# Designing a minibinder against PilT

The target is twitching motility protein PilT from Eubacteriales.

Target sequence: MVKLIMGAAGTGKTKTIIDLVNAAVKEEKGSVVCIAKGDKLKFDISHDARLINVKDYAIDSYPTLLGFVAGLHAGNYDISKVYVDALYKIVDSKDASDAEKFLLDLDAFSAKHSVDFVIALSEESIPATDVMKKYL

Starting binder sequence: GKEEEIRRLRHRIANILAWMRDEARLFPEDLREAYEDLIAKGEGNGEARREYEELLDEIYDYYRGVFASLRRRLREARRRLREVLAQ

Predicted structure:
Amino acid sequence: MVKLIMGAAGTGKTKTIIDLVNAAVKEEKGSVVCIAKGDKLKFDISHDARLINVKDYAIDSYPTLLGFVAGLHAGNYDISKVYVDALYKIVDSKDASDAEKFLLDLDAFSAKHSVDFVIALSEESIPATDVMKKYL
Amino acid sequence: GKEEEIRRLRHRIANILAWMRDEARLFPEDLREAYEDLIAKGEGNGEARREYEELLDEIYDYYRGVFASLRRRLREARRRLREVLAQ
């Protein structure tokens, strides 16, 4: 399943992601992955989760992010939960339809491979669309 | 079966080793970036030097924890593989 965490900057979305990741590593039998831009999560995330900084893998678009997630899963089928912090800082796109297509593609991937996704993003960058509201 | 479980365990071991190699590459990069930040603020700046030393401690603590976790995962995967091979 895919779930969005939306809100304005400074509303605690990153703290929510950190808390969810740290809870997930204690309860999941599968591997937990957190994808973010920059190092601010590094010192708050459990060492039992894999923290991926997008700068290290040239992840800067919806296709590269989806391709990375698919490749990561193909290499380790034990991945069960993927958390993405600050999606709109990772992907520099102002096109809401691109974001909608990404979420629909990610939802199909989630159903096919039994991987749960939690995505945090800012409403100030792209207002929530009807498609996005279905994932809230 | 047995053959499928052996393949899964070998893949898990390989994935853990690849993850360890990534962290080993990133560790010195984090140290270099911390030092470059100090240089940008001026080495003679006492507050910047203090912040740098604290950041170094955090970086070393982070990688110590990550490698301990990965070594534990690797030991367990290898132990399980030996058990399955002995069946």
């Amino acid at each position: 399943m895919v779930k969005l965490i939306m809100g304005a900057a400074g509303t605690g979305k990153t703290k929510t992601i950190i808390d969810l990741v740290n809870a997930a590593v204690k309860e999941e039998k599968g591997s937990v992955v957190c994808i973010a831009k920059g190092d601010k999560l590094k010192f708050d995330i459990s060492h039992d989760a894999r923290l991926i900084n997008v700068k290290d893998y040239a992840i800067d678009s919806y296709p590269t992010l989806l391709g990375f997630v698919a490749g990561l899963h193909a290499g380790n089928y034990d991945i069960s939960k993927v958390y993405v912090d600050a999606l709109y800082k990772i992907v520099d796109s102002k096109d809401a339809s691109d974001a909608e297509k990404f979420l629909l593609d990610l939802d199909a991937f989630s159903a096919k491979h039994s991987v749960d996704f939690v995505i945090a993003l800012s409403e100030e960058s792209i207002p929530a669309t009807d498609v996005m509201k279905k994932y809230l | 079966g047995k053959e499928e479980e052996i393949r899964r365990l070998r893949h898990r071991i390989a994935n853990i080793l690849a993850w360890m190699r990534d962290e080993a590459r990133l560790f010195p990069e984090d140290l270099r970036e911390a030092y470059e930040d100090l240089i940008a603020k001026g080495e003679g700046n006492g507050e910047a030097r203090r912040e740098y030393e604290e950041l170094l401690d955090e970086i070393y603590d982070y990688y110590r924890g990550v490698f301990a976790s990965l070594r534990r995962r690797l030991r367990e995967a290898r132990r399980r593989l030996r058990e399955v091979l002995a069946q």

Every structure here is predicted, and every binding outcome is inferred from those models rather than measured.

## The surface from K42 to R50 and its neighbours

The binder's V66, on helix 2, rests against the target's H47, so what does V66R do? The modelled interaction gets much weaker, and the binder can no longer be placed reliably. A long, charged arginine probably fits poorly where a compact hydrophobic group meets the histidine ring. The starting design remains the parent sequence, the best so far and the basis for the next step.

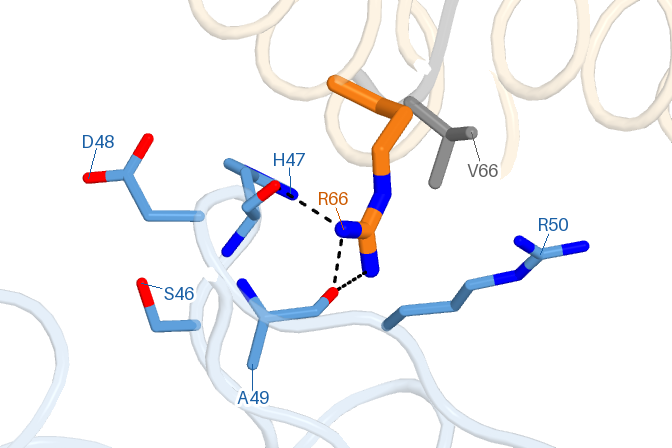
V66R near target residues H47, D48 and R50, with the old side chain gray, the new one orange and the target's residues blue. These views use one predicted model apiece and draw its polar contacts as dashes; only those that persist from model to model count as bonds in the text.

On binder helix 1, E33 forms a salt bridge with the target's K55 but lies near its acidic D39, while E58 on helix 2 touches the target's F43. How do E33K and E58I fare together? The pair is expected to hurt and is dropped. The binding geometry becomes uncertain. Placing a positive charge beside K55 may cost more than it gains at D39, but this step cannot separate the two edits.

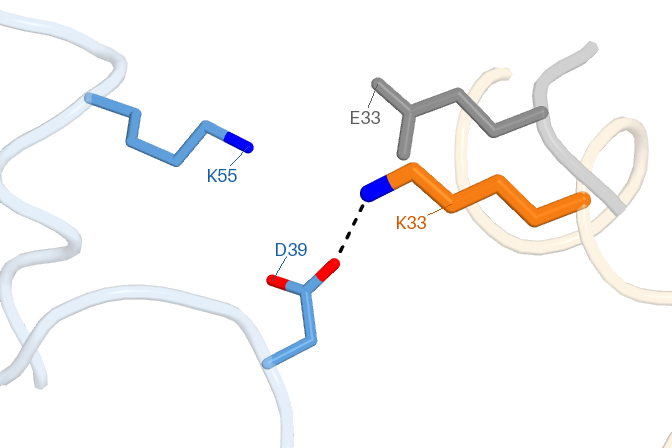
E33K with the target's D39 and K55.

Can one aromatic stand in for another, as in W19Y, where the helix 1 tryptophan lies against the target's A49 and R50? This edit is computed to be strongly unfavorable, and W19 stays. No dependable arrangement of the complex emerges. Tyrosine may lack the reach and breadth with which tryptophan covers this patch.

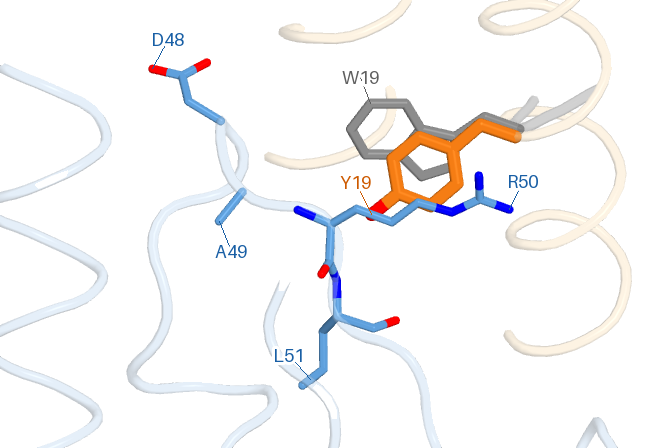
W19Y, laid onto the parent sequence's pose, beside the target's A49 and R50.

The binder's S69, on helix 2, touches the target's H47 and hydrogen bonds to its D48. What follows from S69N? The variant underperforms in silico and is set aside. Its contacts cannot be read with confidence. Asparagine can also donate hydrogen bonds, but its larger amide may not suit a spacing that accommodates a small hydroxyl.

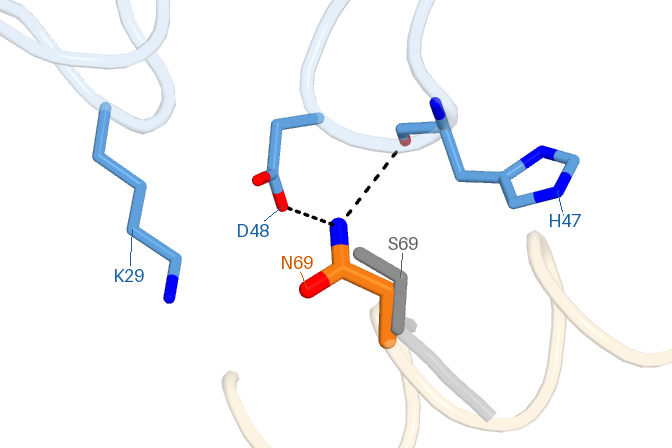
S69N with the target's K29, H47 and D48.

## The contacts at D56 and F43

L26 on binder helix 1 leans on the target's D56. What happens when L26N offers that aspartate a polar neighbour? The modelled interaction gets weaker, so leucine is retained. The variant has no well-defined position on the target. Leucine probably supplies a close fit that asparagine cannot, since even a charged residue has carbon atoms to rest against.

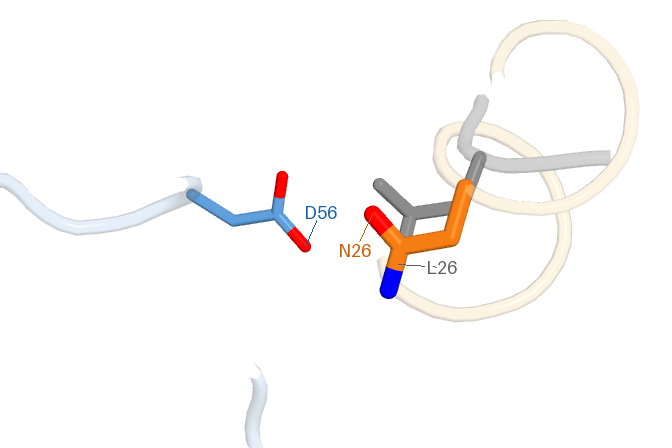
L26N, overlaid on the parent sequence's pose, next to the target's D56.

What about E58Q alone, which removes the charge from the binder glutamate lying against the target's F43? This edit is expected to help, and it enters the parent sequence. Q58 still touches F43. The face of an aromatic ring is electron rich, so a neutral amide is plausibly a better neighbour than a carboxylate, and it is also easier to shield from water.

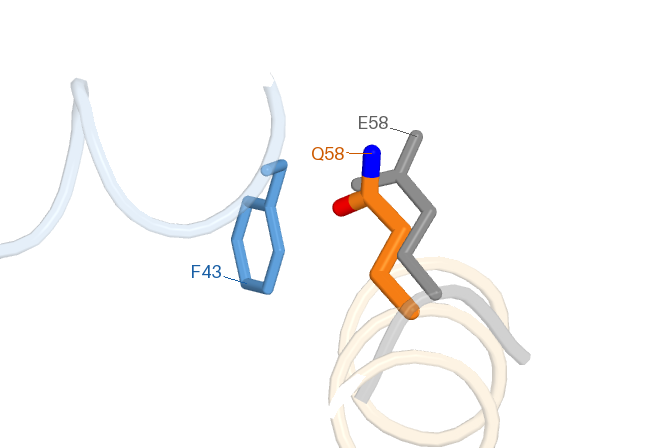
E58Q beside the target's F43.

Next along helix 2, the binder's I59 only grazes the target's F43. Does it matter if I59L rearranges the same atoms? The variant outperforms the parent sequence in silico and takes its place. L59 now sits against F43. Moving the branch farther from the backbone likely brings hydrophobic surface within reach of the ring, and leucine also tends to suit helices better.

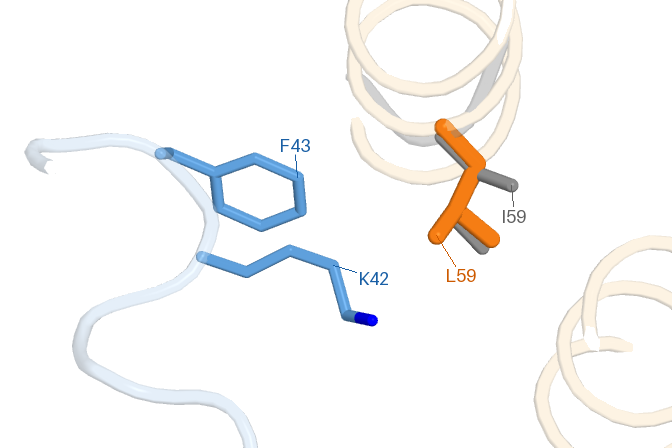
I59L with the target's K42 and F43.

The ring of Y62, on binder helix 2, nestles among the target's K42, F43 and H47. How does Y62Q fare? It is expected to hurt badly and is not kept. The prediction no longer settles on a trustworthy complex. A flexible, polar glutamine probably cannot replace a broad ring that joins the lysine's carbon chain to the target's aromatic side chains.

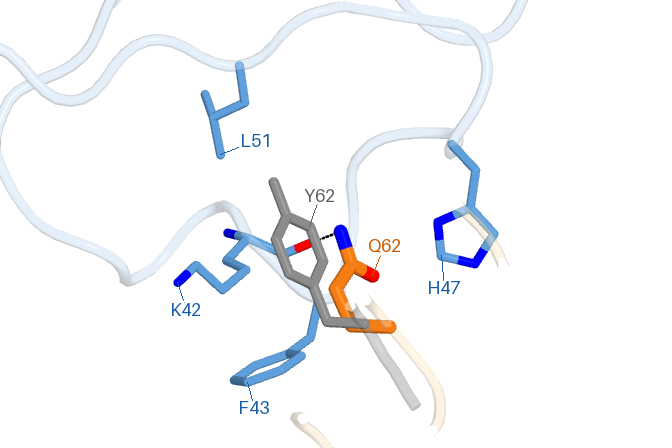
Y62Q among the target's K42, F43, H47 and L51.

## Charged partners at R50, D48 and D78

The binder's D22, on helix 1, forms a salt bridge with the target's R50, and its Q58 touches the target's F43. What comes of combining D22E and Q58K? The pair is computed to be favorable, and both edits are carried forward. E22 gives up the salt bridge, instead lying against the target's Y57 and hydrogen bonding to it. K58 stays on F43, and the binder's L59 gains contact with the target's K42. Glutamate's extra reach could help, as could a cation beside an aromatic ring, but neither edit can be credited alone.

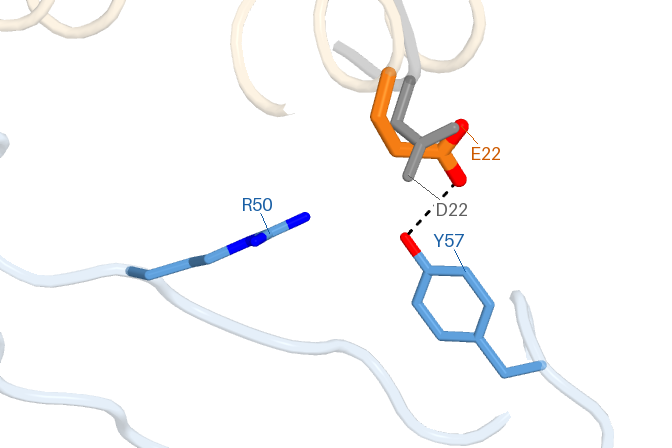
D22E with the target's R50 and Y57.

Back at the binder tryptophan that covers the target's A49 and R50, what does W19R do? The modelled interaction gets weaker, and the parent sequence keeps W19. The arginine hydrogen bonds to the backbone of A49 and lies along R50, bringing positive charges close together. Its length seems to preserve some contact, but repulsion and the loss of the broad ring probably outweigh the new bond.

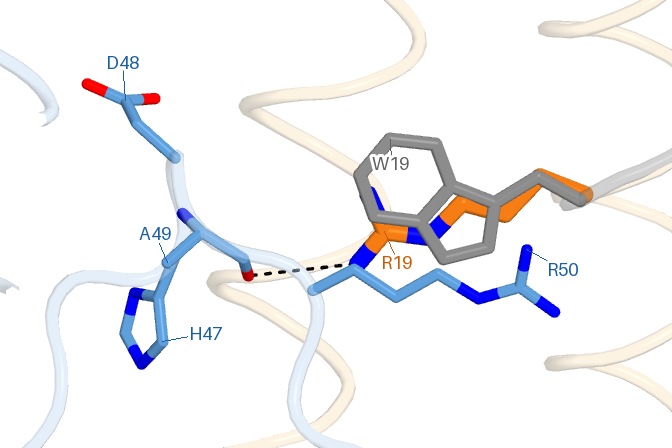
W19R beside the target's H47, D48, A49 and R50.

R73 on binder helix 2 touches the target's D48 and hydrogen bonds to its backbone. What is the effect of R73K? The modelled interaction is about as strong as before, so R73 stays. Lysine keeps the backbone bond and adds a salt bridge with D48. Either positive side chain appears adequate here, and an extra salt bridge need not bring a net gain.

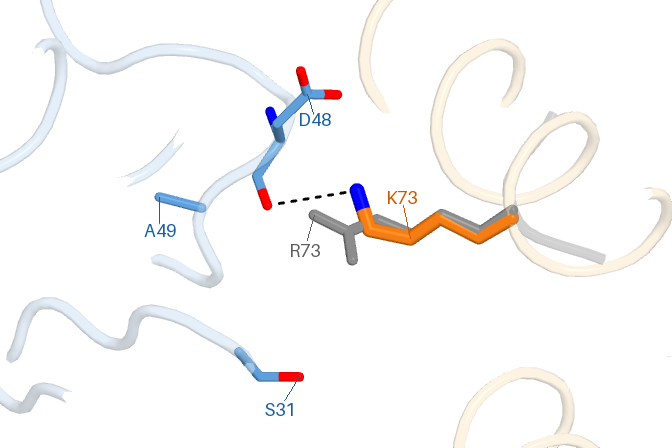
R73K with the target's S31, D48 and A49.

And what if R12Q neutralizes the helix 1 arginine that forms a salt bridge with the target's D78? The variant performs about the same in silico, and the parent sequence is unchanged. Q12 makes only glancing contact with D78. The bridge may contribute little overall, perhaps because water solvates the separated charges nearly as well.

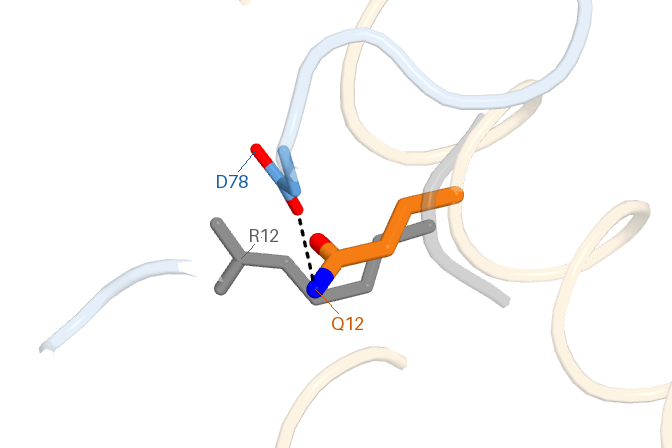
R12Q near the target's D78.

## Helix 2 against K42 and F43

The binder's Y62 contacts the target's K42, F43 and H47. What happens when Y62F removes only its hydroxyl? The edit is computed to be unfavorable and is discarded. Phenylalanine touches the same residues, but the binder's L59 loses contact with K42, and its N15 loses a hydrogen bond to the target's N76. The hydroxyl may help set how the whole binder sits, though the local contacts do not explain the result.

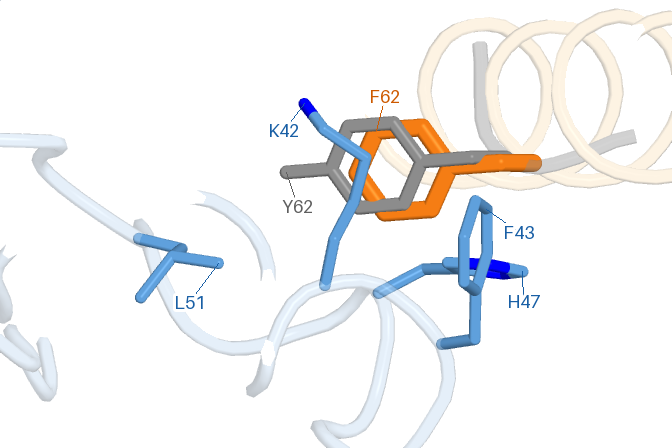
Y62F among the target's K42, F43, H47 and L51.

With the binder's L59 resting on the target's K42 and F43, how does L59V compare? It underperforms in silico, so leucine remains. Valine scarcely reaches F43 and loses K42. Like isoleucine, it branches close to the backbone, which supports the idea that this position benefits from bulk farther out.

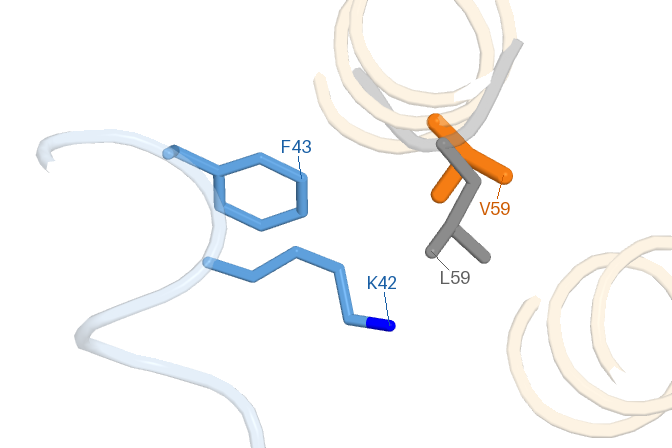
L59V with the target's K42 and F43.

## Helix 1 along N76, D56 and Y57

The binder's N15 lies against the target's N76 and hydrogen bonds both to it and to the backbone of the neighbouring G75. What does N15A do? The modelled interaction gets stronger, and the edit joins the parent sequence. Alanine gives up those bonds but still touches N76. The binder's R8 and H11 gain hydrogen bonds to the backbone of the target's Y77, and H11 settles against G75, while the binder's S69 loses a bond to the backbone of the target's H47. The smaller side chain probably lets helix 1 seat better along this stretch.

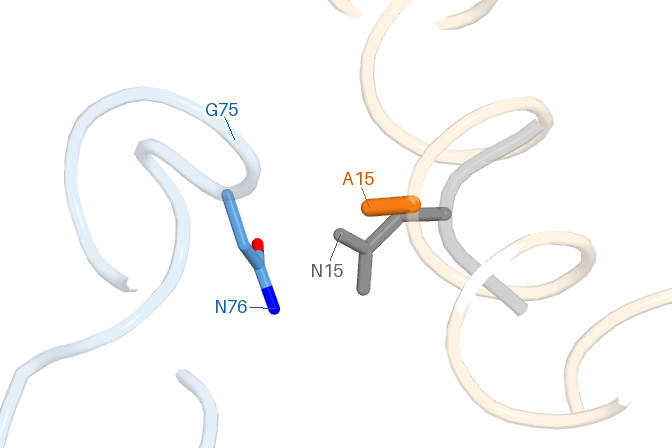
N15A beside the target's G75 and N76.

Where the binder's L26 meets the target's D56, what does the larger hydrophobic group of L26F bring? The edit is expected to hurt greatly and is left behind. The binder's placement becomes unreliable, possibly because the rigid ring crowds the site. Taken with L26N, this suggests that both leucine's shape and its nonpolar character matter.

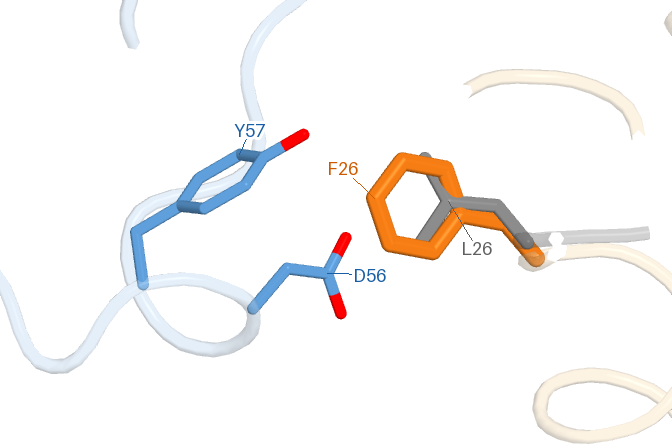
L26F, superimposed on the parent sequence's pose, near the target's D56 and Y57.

The binder's E22 rests against the target's Y57 and hydrogen bonds to it. How does the shorter polar side chain of E22S fare? The modelled interaction gets far weaker, and E22 is retained. No convincing bound arrangement is predicted. Serine is probably too short to reach Y57, and it removes a negative charge from the vicinity of the target's R50.

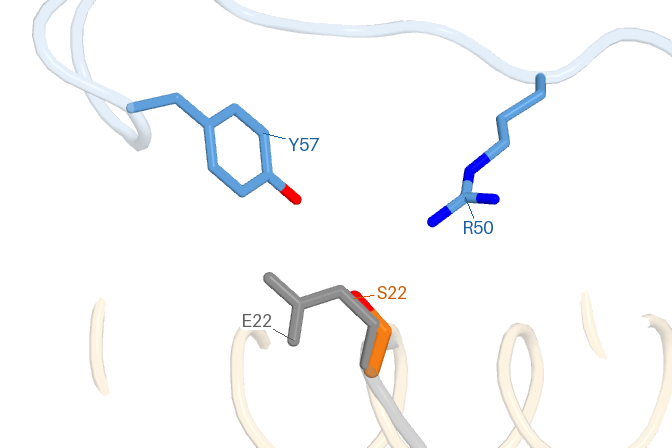
E22S, laid onto the parent sequence's pose, with the target's R50 and Y57.

What if E22Y instead replaces that glutamate's contact and hydrogen bond at the target's Y57 with an aromatic ring? The variant underperforms by a wide margin in silico, so glutamate stays. Y22 touches Y57 but hydrogen bonds to the target's D56, which loses its contact with the binder's L26. The binder's Y63 gains a hydrogen bond to the target's K42. The bulky ring may displace L26, and the missing carboxylate may matter here too.

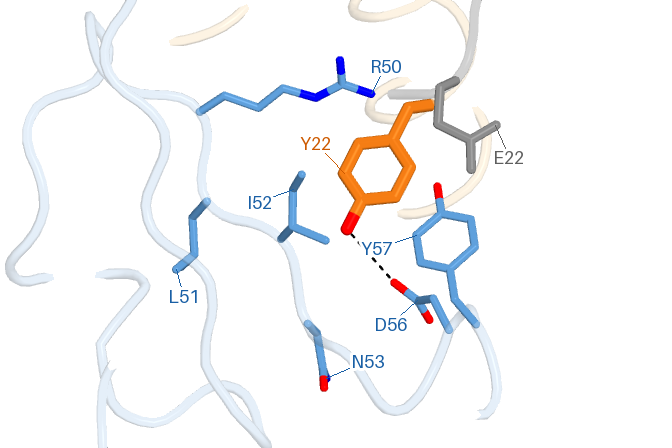
E22Y near the target's R50, N53, D56 and Y57.

## The whole interface

The best design overall carries N15A, D22E, I59L and K58, reached through E58Q and then Q58K. It far outperforms the starting design in silico, and its interface is predicted with confidence.

Final binder sequence: GKEEEIRRLRHRIAAILAWMREEARLFPEDLREAYEDLIAKGEGNGEARREYEELLDKLYDYYRGVFASLRRRLREARRRLREVLAQ

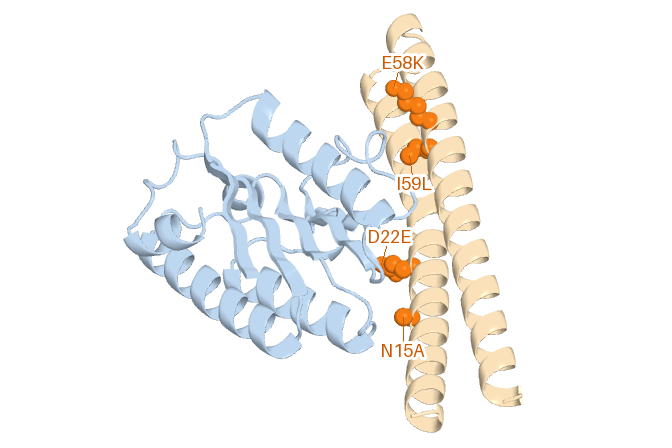
The final complex, with the target pale blue, the binder pale orange and the side chains that differ from the start as orange spheres.

So what does PilT want from a binder? On helix 2, the predictions favor a closely fitted cover for the target's K42, F43 and H47: tyrosine at 62, leucine rather than isoleucine or valine at 59, and compact valine at 66. At binder position 58 they favor losing the negative charge, with lysine supported only alongside D22E. Near the target's D48, they prefer serine to asparagine at 69 and accept arginine or lysine at 73.

On helix 1, the predictions favor tryptophan at 19 over the target's A49 and R50, an acidic residue at 22 within reach of its Y57, and leucine at 26 against its D56. A small alanine at 15 is preferred, apparently because it lets the binder's R8 and H11 reach the target's backbone. The salt bridge from binder position 12 seems dispensable.

The predictions argue against arginine at binder positions 19 and 66, tyrosine at 19, serine or tyrosine at 22, asparagine or phenylalanine at 26, and removing either the ring or the hydroxyl at 62. Across this surface, they appear to reward a side chain's fit more consistently than an added hydrogen bond or salt bridge.